The surface this antibody covers is a short loop and the helices around it, on the putative catalytic core domain of a MazG-family NTP pyrophosphohydrolase from Micromonosporaceae. It is a highly charged patch, with acidic side chains interspersed among arginines, a proline in the loop and a tyrosine on the helix that follows.

Here is the target: MTAHETLATAARRIAGQLDTRGNPNLKGLPETLCRALKVQEEAGELAQAVIGVLGQNPRKGVTHTWEDVIAEAIDVAMSALVFAETVLADDPTGLDDRLDYHLDRLRRRAAASGAPEIGLHTEGTNDRQWAA

And here is the starting antibody Fv: VH: QVQLTESGPGLVAPSQSLSITCTVSGFSLTDYGVHWVRQPPGKGLEWLVVILTKGGPQYNSALKSRLSISKDNSKSQVFLKMNSLQTDDTAMYYCARQGGLGYWGQGTTLTVSS VL: DIELTQSPATLSVTPGDSVSLSCRASQSVKEFLHWYQQKSHESPRLLIKYVRMLDSGIPSRFSGSGSGTDFTLSINSVETEDFGMYFCQQALQVPLTFGGGTKLEIK

A model of the two together, with the target as the first chain:
């Protein structure tokens, strides 16, 4: 597997780095719970970036870019996967398989409901089509 | 491409120990765990143990007293040891990569006979 | 341990027939149920993960259904390469366990 790293592999490596560099007094369940709290912390940073890109506070003005918003959204997703990996460390199936299973369930649910997908044009391009 | 290859002694006398090696390529043992599964001739499959990327090994409780597993990440090798062999331990021994067990080695035969 | 009971033990069919193989768990395994094919002198081959997800390269004539304790592998229009052993396996809890197998053979 040399051409493309999976999200599960990335989450596993980040969790491993945290295991090595974390506070030794928080090992075990406390560290696991803190990884869940990190998801909430990252969601707060996403909210800050959205407020900043819109310039919601007139005194501060625009303080963030859409690139910042996208980066924080990705950080929320990755922090959640790092937490899932941490909980699944003792699971013989592993995160890769559990992602496949849950993504398949989501696809089946979306097909049954007929719900449209909302698409964003974000990959390596300017994303300025939010005005409608 | 993912590949697993088992190697072992082939023939062992009763009461002795089995030591077999799973050599892997196409993935890292820091990214995926490895399972061991055996199959007696003409019979079904029995799961033995998994060694995970972290966390301790998880053993089939029926065999736990006789099994140990270890690995060397830098050599891409997983080592299975089973003590106190009996003739009913005669089987094909497979290693398989963690995750749905979609990647299996070709297996190595162990015969326990006096 | 979760026991998996497969039936029938042997299923004799003619190529072109459609068949169903049963796997029953002693307690709920939710959707953590996989299916394998094994031909003579070969390693097991994963067919289906999580009840119904076909593994890469598996023909669409294979399908799976069920949940909880009762599961079915279906083969629509059996081909000559499909003869062999079929095993179910639960992945919900340790020890991971396999069913005793169903032999699919030519009539």
């Amino acid at each position: 597997m040399t051409a493309h790293e999976t999200l599960a592999t990335a989450a596993r490596r980040i969790a491993g780095q945290l295991d090595t560099r974390g506070n030794p007094n928080l090992k075990g369940l406390p560290e696991t719970l803190c990884r869940a709290l990190k998801v909430q912390e990252e969601a707060g940073e996403l909210a800050q970036a959205v407020i900043g890109v819109l310039g919601q506070n007139p005194r501060k003005g625009v303080t963030h870019t859409w690139e910042d918003v996208i980066a924080e959204a990705i950080d929320v997703a990755m922090s959640a996967l790092v937490f899932a990996e941490t909980v699944l460390a003792d699971d013989p199936t592993g995160l890769d398989d559990r992602l496949d299973y849950h993504l398949d369930r989501l696809r089946r649910r979306a097909a049954a409901s007929g719900a449209p997908e909302i698409g964003l044009h974000t990959e390596g391009t300017n994303d300025r089509q939010w005005a409608a | 491409q993912v590949q697993l290859t088992e190697s072992g002694p082939g023939l062992v006398a009763p009461s002795q120990s089995l030591s077999i090696t799973c050599t892997v390529s196409g993935f890292s043992l820091t990214d995926y765990g490895v399972h061991w599964v055996r199959q007696p001739p003409g019979k079904g499959l029995e799961w033995l143990v998994v060694i995970l990327t972290k966390g301790g090994p998880q053993y089939n409780s029926a065999l736990k007293s006789r099994l140990s597993i270890s690995k060397d990440n830098s050599k891409s090798q997983v080592f299975l040891k089973m003590n106190s062999l009996q003739t009913d331990d005669t089987a094909m021994y497979y290693c398989a990569r963690q995750g749905g067990l979609g990647y299996w080695g070709q297996g190595t035969t162990l015969t326990v006979s006096s | 341990d979760i026991e998996l009971t497969q039936s029938p033990a042997t299923l004799s069919v003619t190529p072109g027939d459609s068949v169903s193989l049963s796997c029953r768990a002693s307690q709920s395994v939710k959707e953590f149920l996989h299916w394998y094919q094994q031909k003579s002198h070969e390693s097991p081959r994963l067919l289906i993960k999580y009840v119904r997800m076909l593994d890469s390269g598996i023909p669409s004539r294979f399908s799976g259904s069920g949940s909880g304790t009762d599961f079915t592998l279906s083969i629509n229009s059996v081909e000559t390469e499909d003869f062999g052993m079929y095993f179910c396996q639960q992945a919900l809890q340790v020890p991971l366990t396999f069913g005793g197998g169903t032999k699919l053979e030519i009539k």

Residues are numbered sequentially along each chain, without an antibody numbering scheme. All the structures and effects we will see are computed predictions, and none has been confirmed by experiment.

At the outset, the heavy chain reaches the target's loop at Asp90, Asp91 and Pro92, along with its Arg12, Arg13, Asp19, Asp96 and Asp97. The light chain lies along the target helix from Asp97 to Arg108. Each mutant is built on the running best and compared with it.

We begin with light-chain F32Y and V94F, and predicted affinity is about the same. Tyr32 adds a hydrogen bond to target Arg98, and Phe94 extends its contact from target Pro92 to Asp91. But heavy-chain Gln58 and Gln98 lose their hydrogen bonds to the target loop's backbone, which may cancel the gains. We keep the starting design.

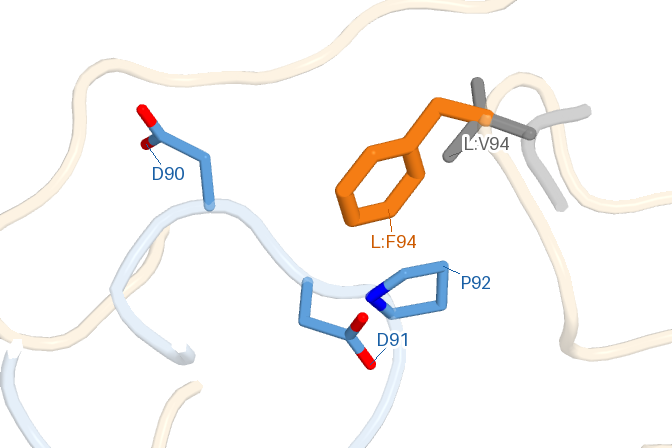
Light-chain V94F beside target Asp90, Asp91 and Pro92, with the old side chain gray, the new one orange and the target's residues blue. The close-ups each come from a single predicted structure, whose polar contacts are dashed; only those that persist from model to model count as bonds in the text.

With heavy-chain G100S and light-chain Y50F, predicted affinity increases. Ser100, in CDR-H3, keeps the backbone hydrogen bond to target Asp97 and adds another through its hydroxyl, a natural partner for a carboxylate. Phe50, in CDR-L2, rests against target Asp97 and Tyr101 as the tyrosine did. Heavy-chain Gly99 also gains a backbone hydrogen bond with target Pro92. Either mutation could be responsible, and both enter the running best.

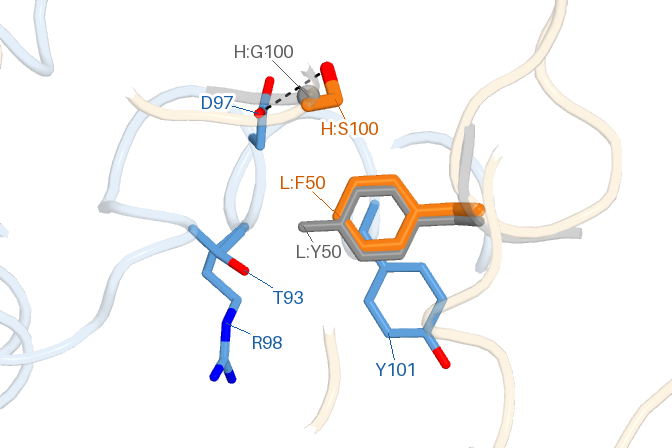
Light-chain Y50F and heavy-chain G100S with target Thr93, Asp97, Arg98 and Tyr101.

The combination of heavy-chain Y32K and K54R with light-chain F50N and V94M is disfavored by the calculation. Lys32 forms a salt bridge with target Asp96, and Arg54 adds one with target Glu85, though it comes close to the like charge of target Arg35. Meanwhile target Asp97 loses its contacts with light-chain position 50, light-chain Lys49 and the heavy-chain Ser100 hydroxyl. The new salt bridges apparently do not make up for that.

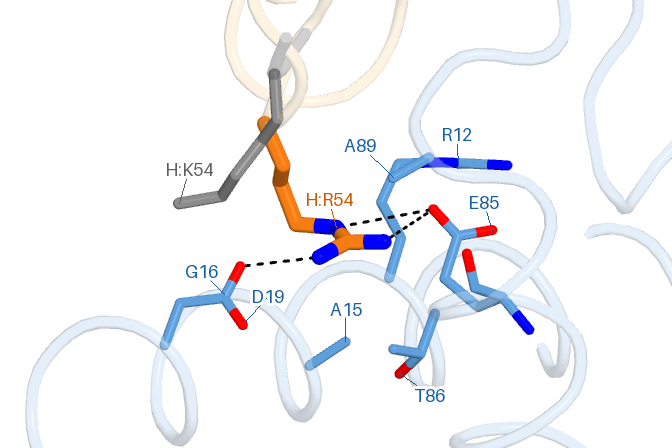
Heavy-chain K54R near target Arg12, Asp19 and Glu85.

Heavy-chain T30S with light-chain F50L is expected to reduce affinity. Thr30 only grazed target Arg12, and serine makes no lasting contact. Leu50 stays against target Tyr101 but trades Asp97 for Asp100. Heavy-chain Gln98 and Gly99 lose their hydrogen bonds to the target loop, so the cost may lie in how CDR-H3 sits.

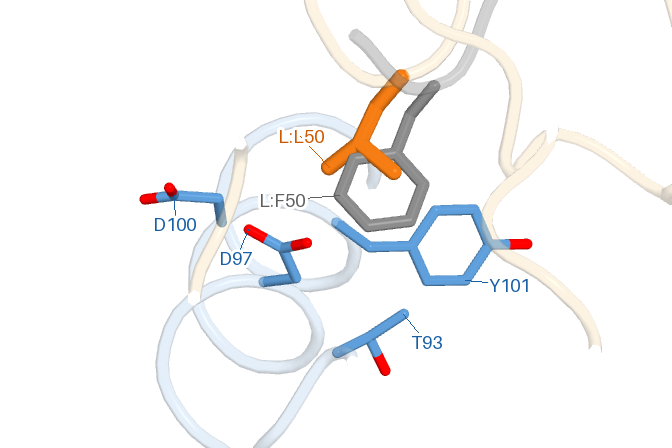
Light-chain F50L with target Thr93, Asp97, Asp100 and Tyr101.

Next come heavy-chain L52V and Q98N with light-chain F50Y and A91V, and predicted affinity is lower. Val52 still touches target Asp90, Tyr50 keeps the phenylalanine's partners, and Val91 settles against target Thr93. The shorter Asn98, however, only brushes the loop, giving up the hydrogen bond to target Asp91, and heavy-chain Gly99 loses its bond too. Weaker anchoring of the loop is again a plausible cause.

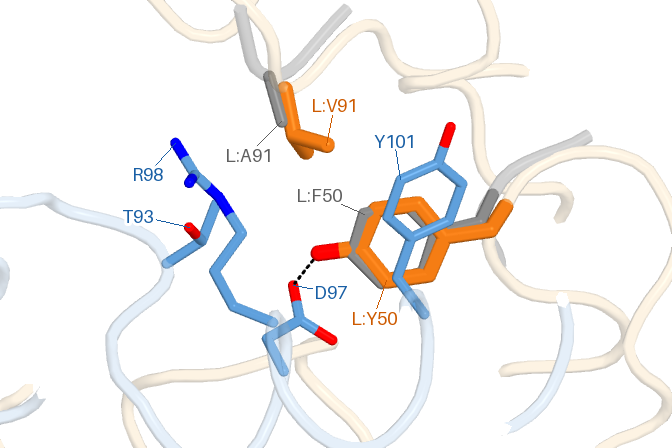
Light-chain F50Y and A91V near target Thr93, Asp97 and Tyr101.

When heavy-chain Y32A, G99D and S100E are combined with light-chain F50L, predicted affinity decreases sharply. The complex cannot be modelled reliably, so we have no new contacts to read. We can only note that the tyrosine that bonded to target Asp96 is gone, and that carboxylates now occupy positions that faced target Pro92 and Asp97. Repulsion from this acidic region is a reasonable guess.

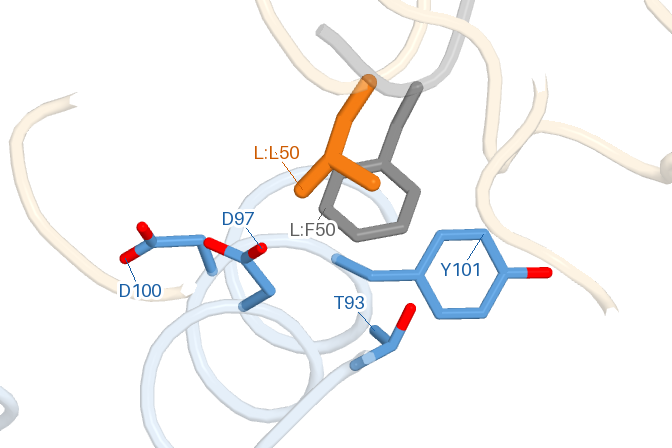
Light-chain F50L shown with target Thr93, Asp97, Asp100 and Tyr101.

Heavy-chain S100D together with light-chain A91Q lowers predicted affinity. Asp100 in the heavy chain keeps the backbone hydrogen bond to target Asp97, but replaces the hydroxyl's bond with a negative charge beside a negative charge. Gln91 makes only glancing contact with the target, so repulsion is the likelier explanation.

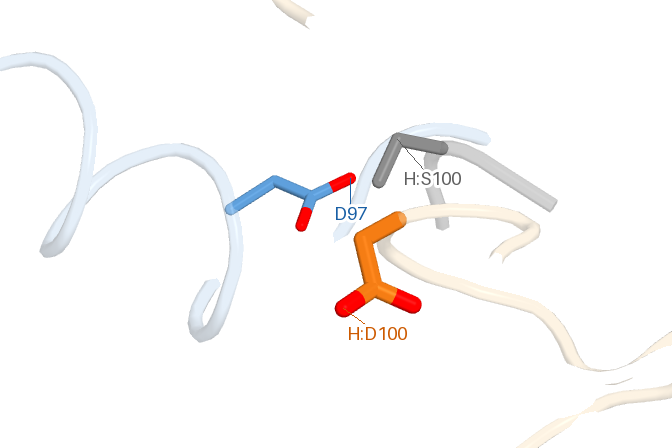
Heavy-chain S100D next to target Asp97.

Now take heavy-chain S100R with light-chain F32G, which the calculation disfavors. Although positively charged, Arg100 gives up the serine's bonds to target Asp97 and pairs with target Glu5 instead. Gly32 has no side chain to lay against target Arg98, and heavy-chain Gly99 loses its bond to the loop. Any of these losses could contribute.

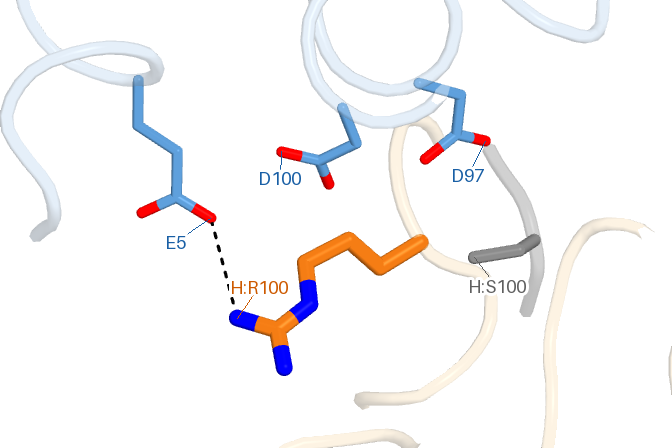
Heavy-chain S100R with target Glu5, Asp97 and Asp100.

For heavy-chain D31E, Y32T and G99A with light-chain M53Y, predicted affinity is much lower. Glu31 retains the charge but loses the salt bridge to target Arg13, and Thr32 no longer reaches target Asp96. Ala99 touches the loop without the glycine's backbone bond to target Pro92. Tyr53 spreads across target Tyr101, Asp104 and Arg108, which seems poor compensation for the heavy chain's lost polar contacts.

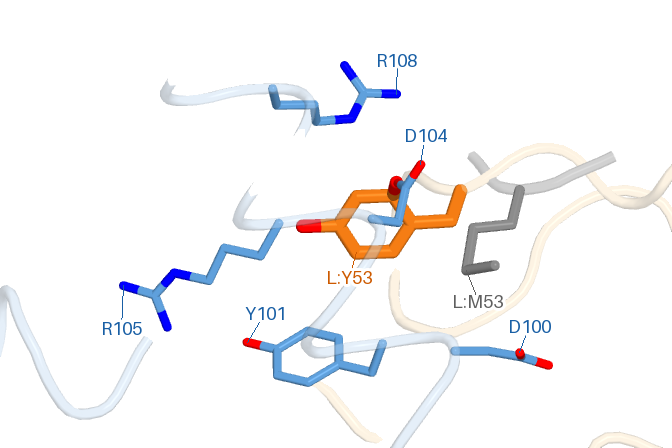
Light-chain M53Y against target Asp100, Tyr101, Asp104 and Arg108.

A mutant carrying heavy-chain Y32Q and L52Y with light-chain F32Y and F50L is expected to reduce affinity greatly. Heavy-chain Tyr52 covers more of the loop, and light-chain Tyr32 bonds to target Arg98. But Gln32 scarcely reaches target Asp96, Leu50 leaves target Asp97, and heavy-chain Lys54, Gln98 and Gly99 all lose polar contacts. Notice that removing heavy-chain Tyr32 keeps accompanying a predicted loss, though always alongside other mutations.

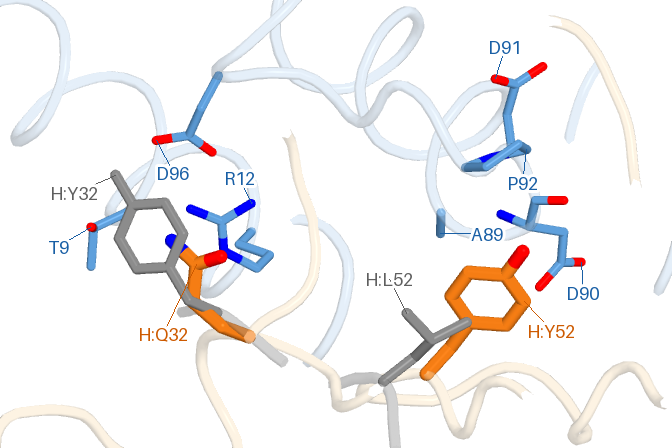
Heavy-chain L52Y and Y32Q near target Arg12, Asp90, Pro92 and Asp96.

Predicted affinity decreases with heavy-chain D31Y and light-chain K49H. Tyr31 lies against target Thr9 and Arg12 but cannot form the aspartate's salt bridge with Arg13. His49, a framework position, is shorter than lysine and mostly uncharged, and the salt bridges to target Asp97 and Asp100 disappear. Lost charge pairing on both chains probably accounts for the result.

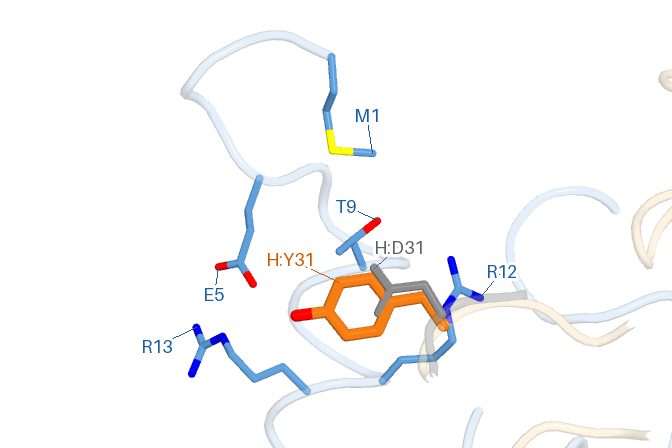
Heavy-chain D31Y beside target Thr9, Arg12 and Arg13.

Heavy-chain D31Y, G55R, Q98N and S100H are, as a group, disfavored by the calculation. Arg55 and its CDR-H2 neighbors gain hydrogen bonds to target Asp90, Asn98 keeps the bond to target Asp91, and His100 bonds to target Asp97, though without the serine's backbone bond. Tyr31 again forfeits target Arg13, and heavy-chain Tyr32 comes away from target Asp96. Those CDR-H1 losses may outweigh the gains.

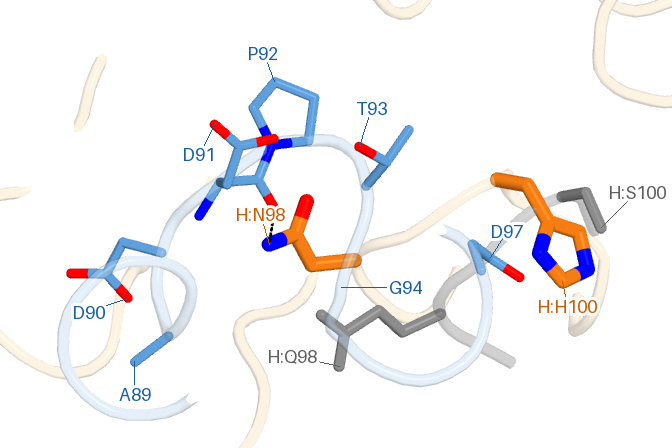
Heavy-chain Q98N and S100H with target Asp91, Pro92 and Asp97.

With heavy-chain T53H, G56S and Q98N plus light-chain M53I, predicted affinity is higher. Where threonine hardly met target Arg12, His53 lies against Arg12 and Ala89 and hydrogen-bonds to Glu85. Ser56 offers a hydroxyl to target Asp90, which glycine could not do. Asn98 moves its bond from the backbone of target Asp91 to that of Pro92, while Ile53 keeps target Asp104 but leaves Asp100. The added CDR-H2 contacts are a plausible source of the gain, since they leave the existing salt bridges intact. All four mutations join the running best.

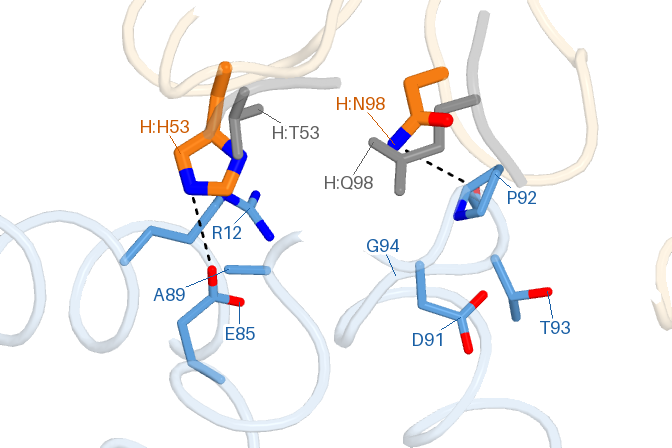
Heavy-chain Q98N and T53H with target Arg12, Glu85, Ala89 and Pro92.

Reverting two positions, with heavy-chain S100G and light-chain I53M, leaves predicted affinity essentially unchanged. Gly100 keeps only the backbone bond to target Asp97, and Met53 regains target Asp100. Unless the effects offset each other, neither the serine nor the isoleucine is essential here. The running best stays as it is.

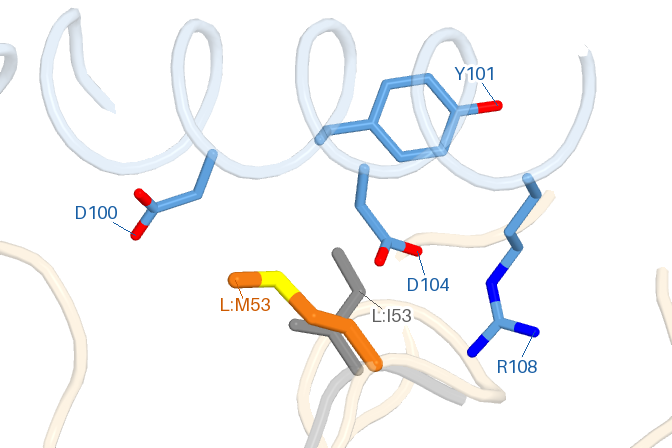
Light-chain I53M near target Asp100, Tyr101 and Asp104.

Heavy-chain R97Y with light-chain F32W is neither favored nor disfavored by the calculation. Tyr97 drops the arginine's salt bridge to target Glu5, while the larger Trp32 reaches target Tyr101 as well as Arg98. Heavy-chain Ser56 and Asn98 also lose hydrogen bonds. Gains and losses may balance, and neither mutation is kept.

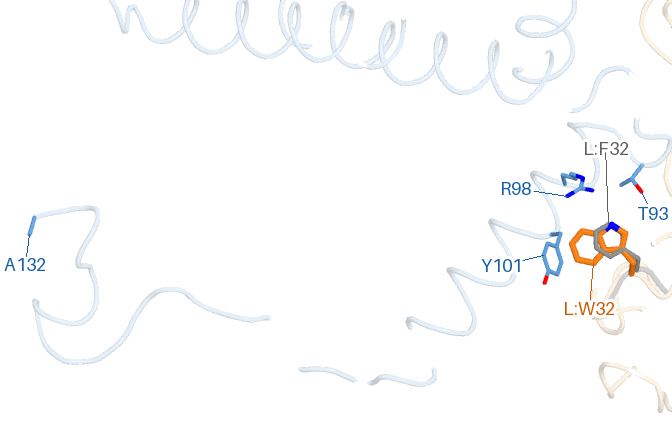
Light-chain F32W with target Thr93, Arg98 and Tyr101.

The light-chain pair E31D and F50Y is expected to reduce affinity. Asp31 preserves the glutamate's contacts with target Tyr101. Tyr50, however, lacks the phenylalanine's contact with target Thr93, and hydrogen bonds to the loop from light-chain Ala91 and heavy-chain Ser56 and Asn98 are lost. The extra hydroxyl may fit poorly here, which would agree with the earlier mutants, although none changes this position alone.

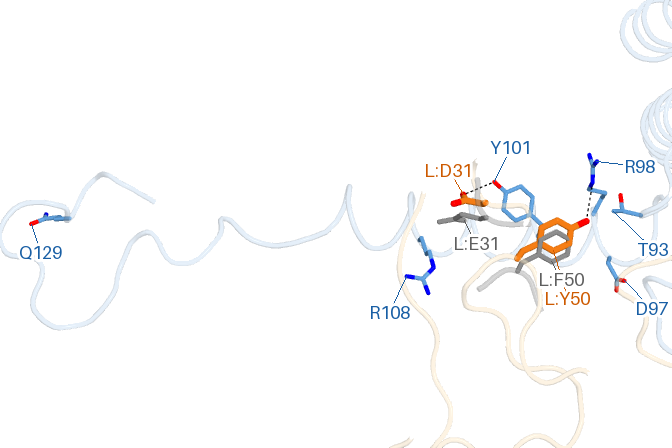
Light-chain F50Y and E31D near target Thr93, Asp97 and Tyr101.

Heavy-chain L52F with light-chain F50L is expected to enhance affinity. Leucine at heavy-chain 52 touched only target Asp90, whereas the phenylalanine ring also covers Asp91 and Pro92. Leu50 this time retains target Thr93, Asp97 and Tyr101, and light-chain Ile53 gains target Asp100 and Tyr101. Heavy-chain Asn98 shifts its bond back to target Asp91, while heavy-chain Gln58 and Arg97 lose polar contacts. Broader coverage of the loop may explain the gain. Both Leu50 and a ring at heavy-chain 52 appeared in disfavored mutants, so their value seems to depend on their surroundings. This becomes the running best.

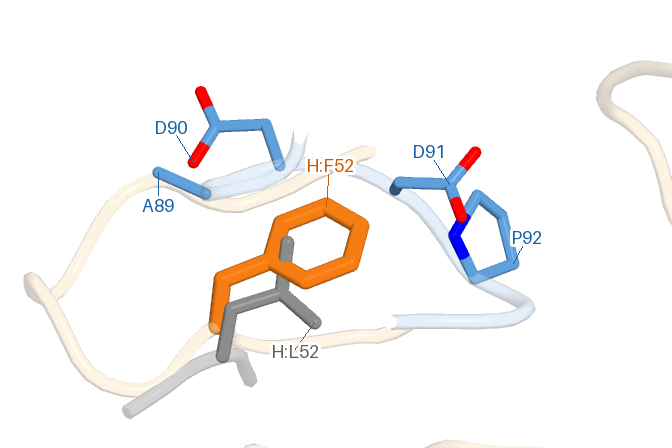
Heavy-chain L52F against target Ala89, Asp90, Asp91 and Pro92.

That design is the best overall, with a confidently modelled interface and much higher predicted affinity than the start. It carries heavy-chain L52F, T53H, G56S, Q98N and G100S, and light-chain Y50L and M53I.

Here is its sequence: VH: QVQLTESGPGLVAPSQSLSITCTVSGFSLTDYGVHWVRQPPGKGLEWLVVIFHKGSPQYNSALKSRLSISKDNSKSQVFLKMNSLQTDDTAMYYCARNGSLGYWGQGTTLTVSS VL: DIELTQSPATLSVTPGDSVSLSCRASQSVKEFLHWYQQKSHESPRLLIKLVRILDSGIPSRFSGSGSGTDFTLSINSVETEDFGMYFCQQALQVPLTFGGGTKLEIK

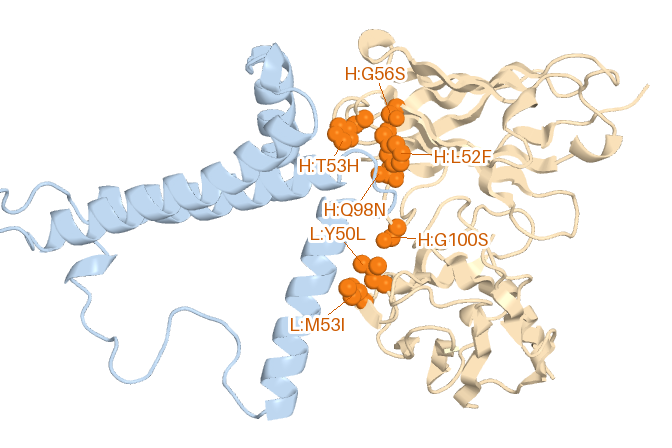
The whole final complex, with the target pale blue, the antibody pale orange and side chains that differ from the start as orange spheres.

So what does this target want? The predictions favor a close fit around its loop, with heavy-chain Phe52 over Asp90 to Pro92, heavy-chain Asn98 and Gly99 bonding to the loop's backbone, and hydrogen-bonding side chains at heavy-chain 53 and 56 for target Glu85 and Asp90. They favor keeping heavy-chain Asp31 for target Arg13, heavy-chain Tyr32 for target Asp96, heavy-chain Lys54 for target Asp19, and light-chain Lys49 for target Asp97 and Asp100. Along that helix, they favor nonpolar side chains at light-chain 50 and 53, an aromatic ring at light-chain 32, and a small, neutral residue at heavy-chain 100.

They disfavor mutants that put charge at heavy-chain 100, shrink heavy-chain Tyr32 or give up the salt bridges of heavy-chain Asp31 and light-chain Lys49. Because the mutations came in groups, these individual preferences remain inferences. The broad pattern is that the calculation favors new contacts when the existing hold on the target's loop and on Asp96 and Asp97 survives.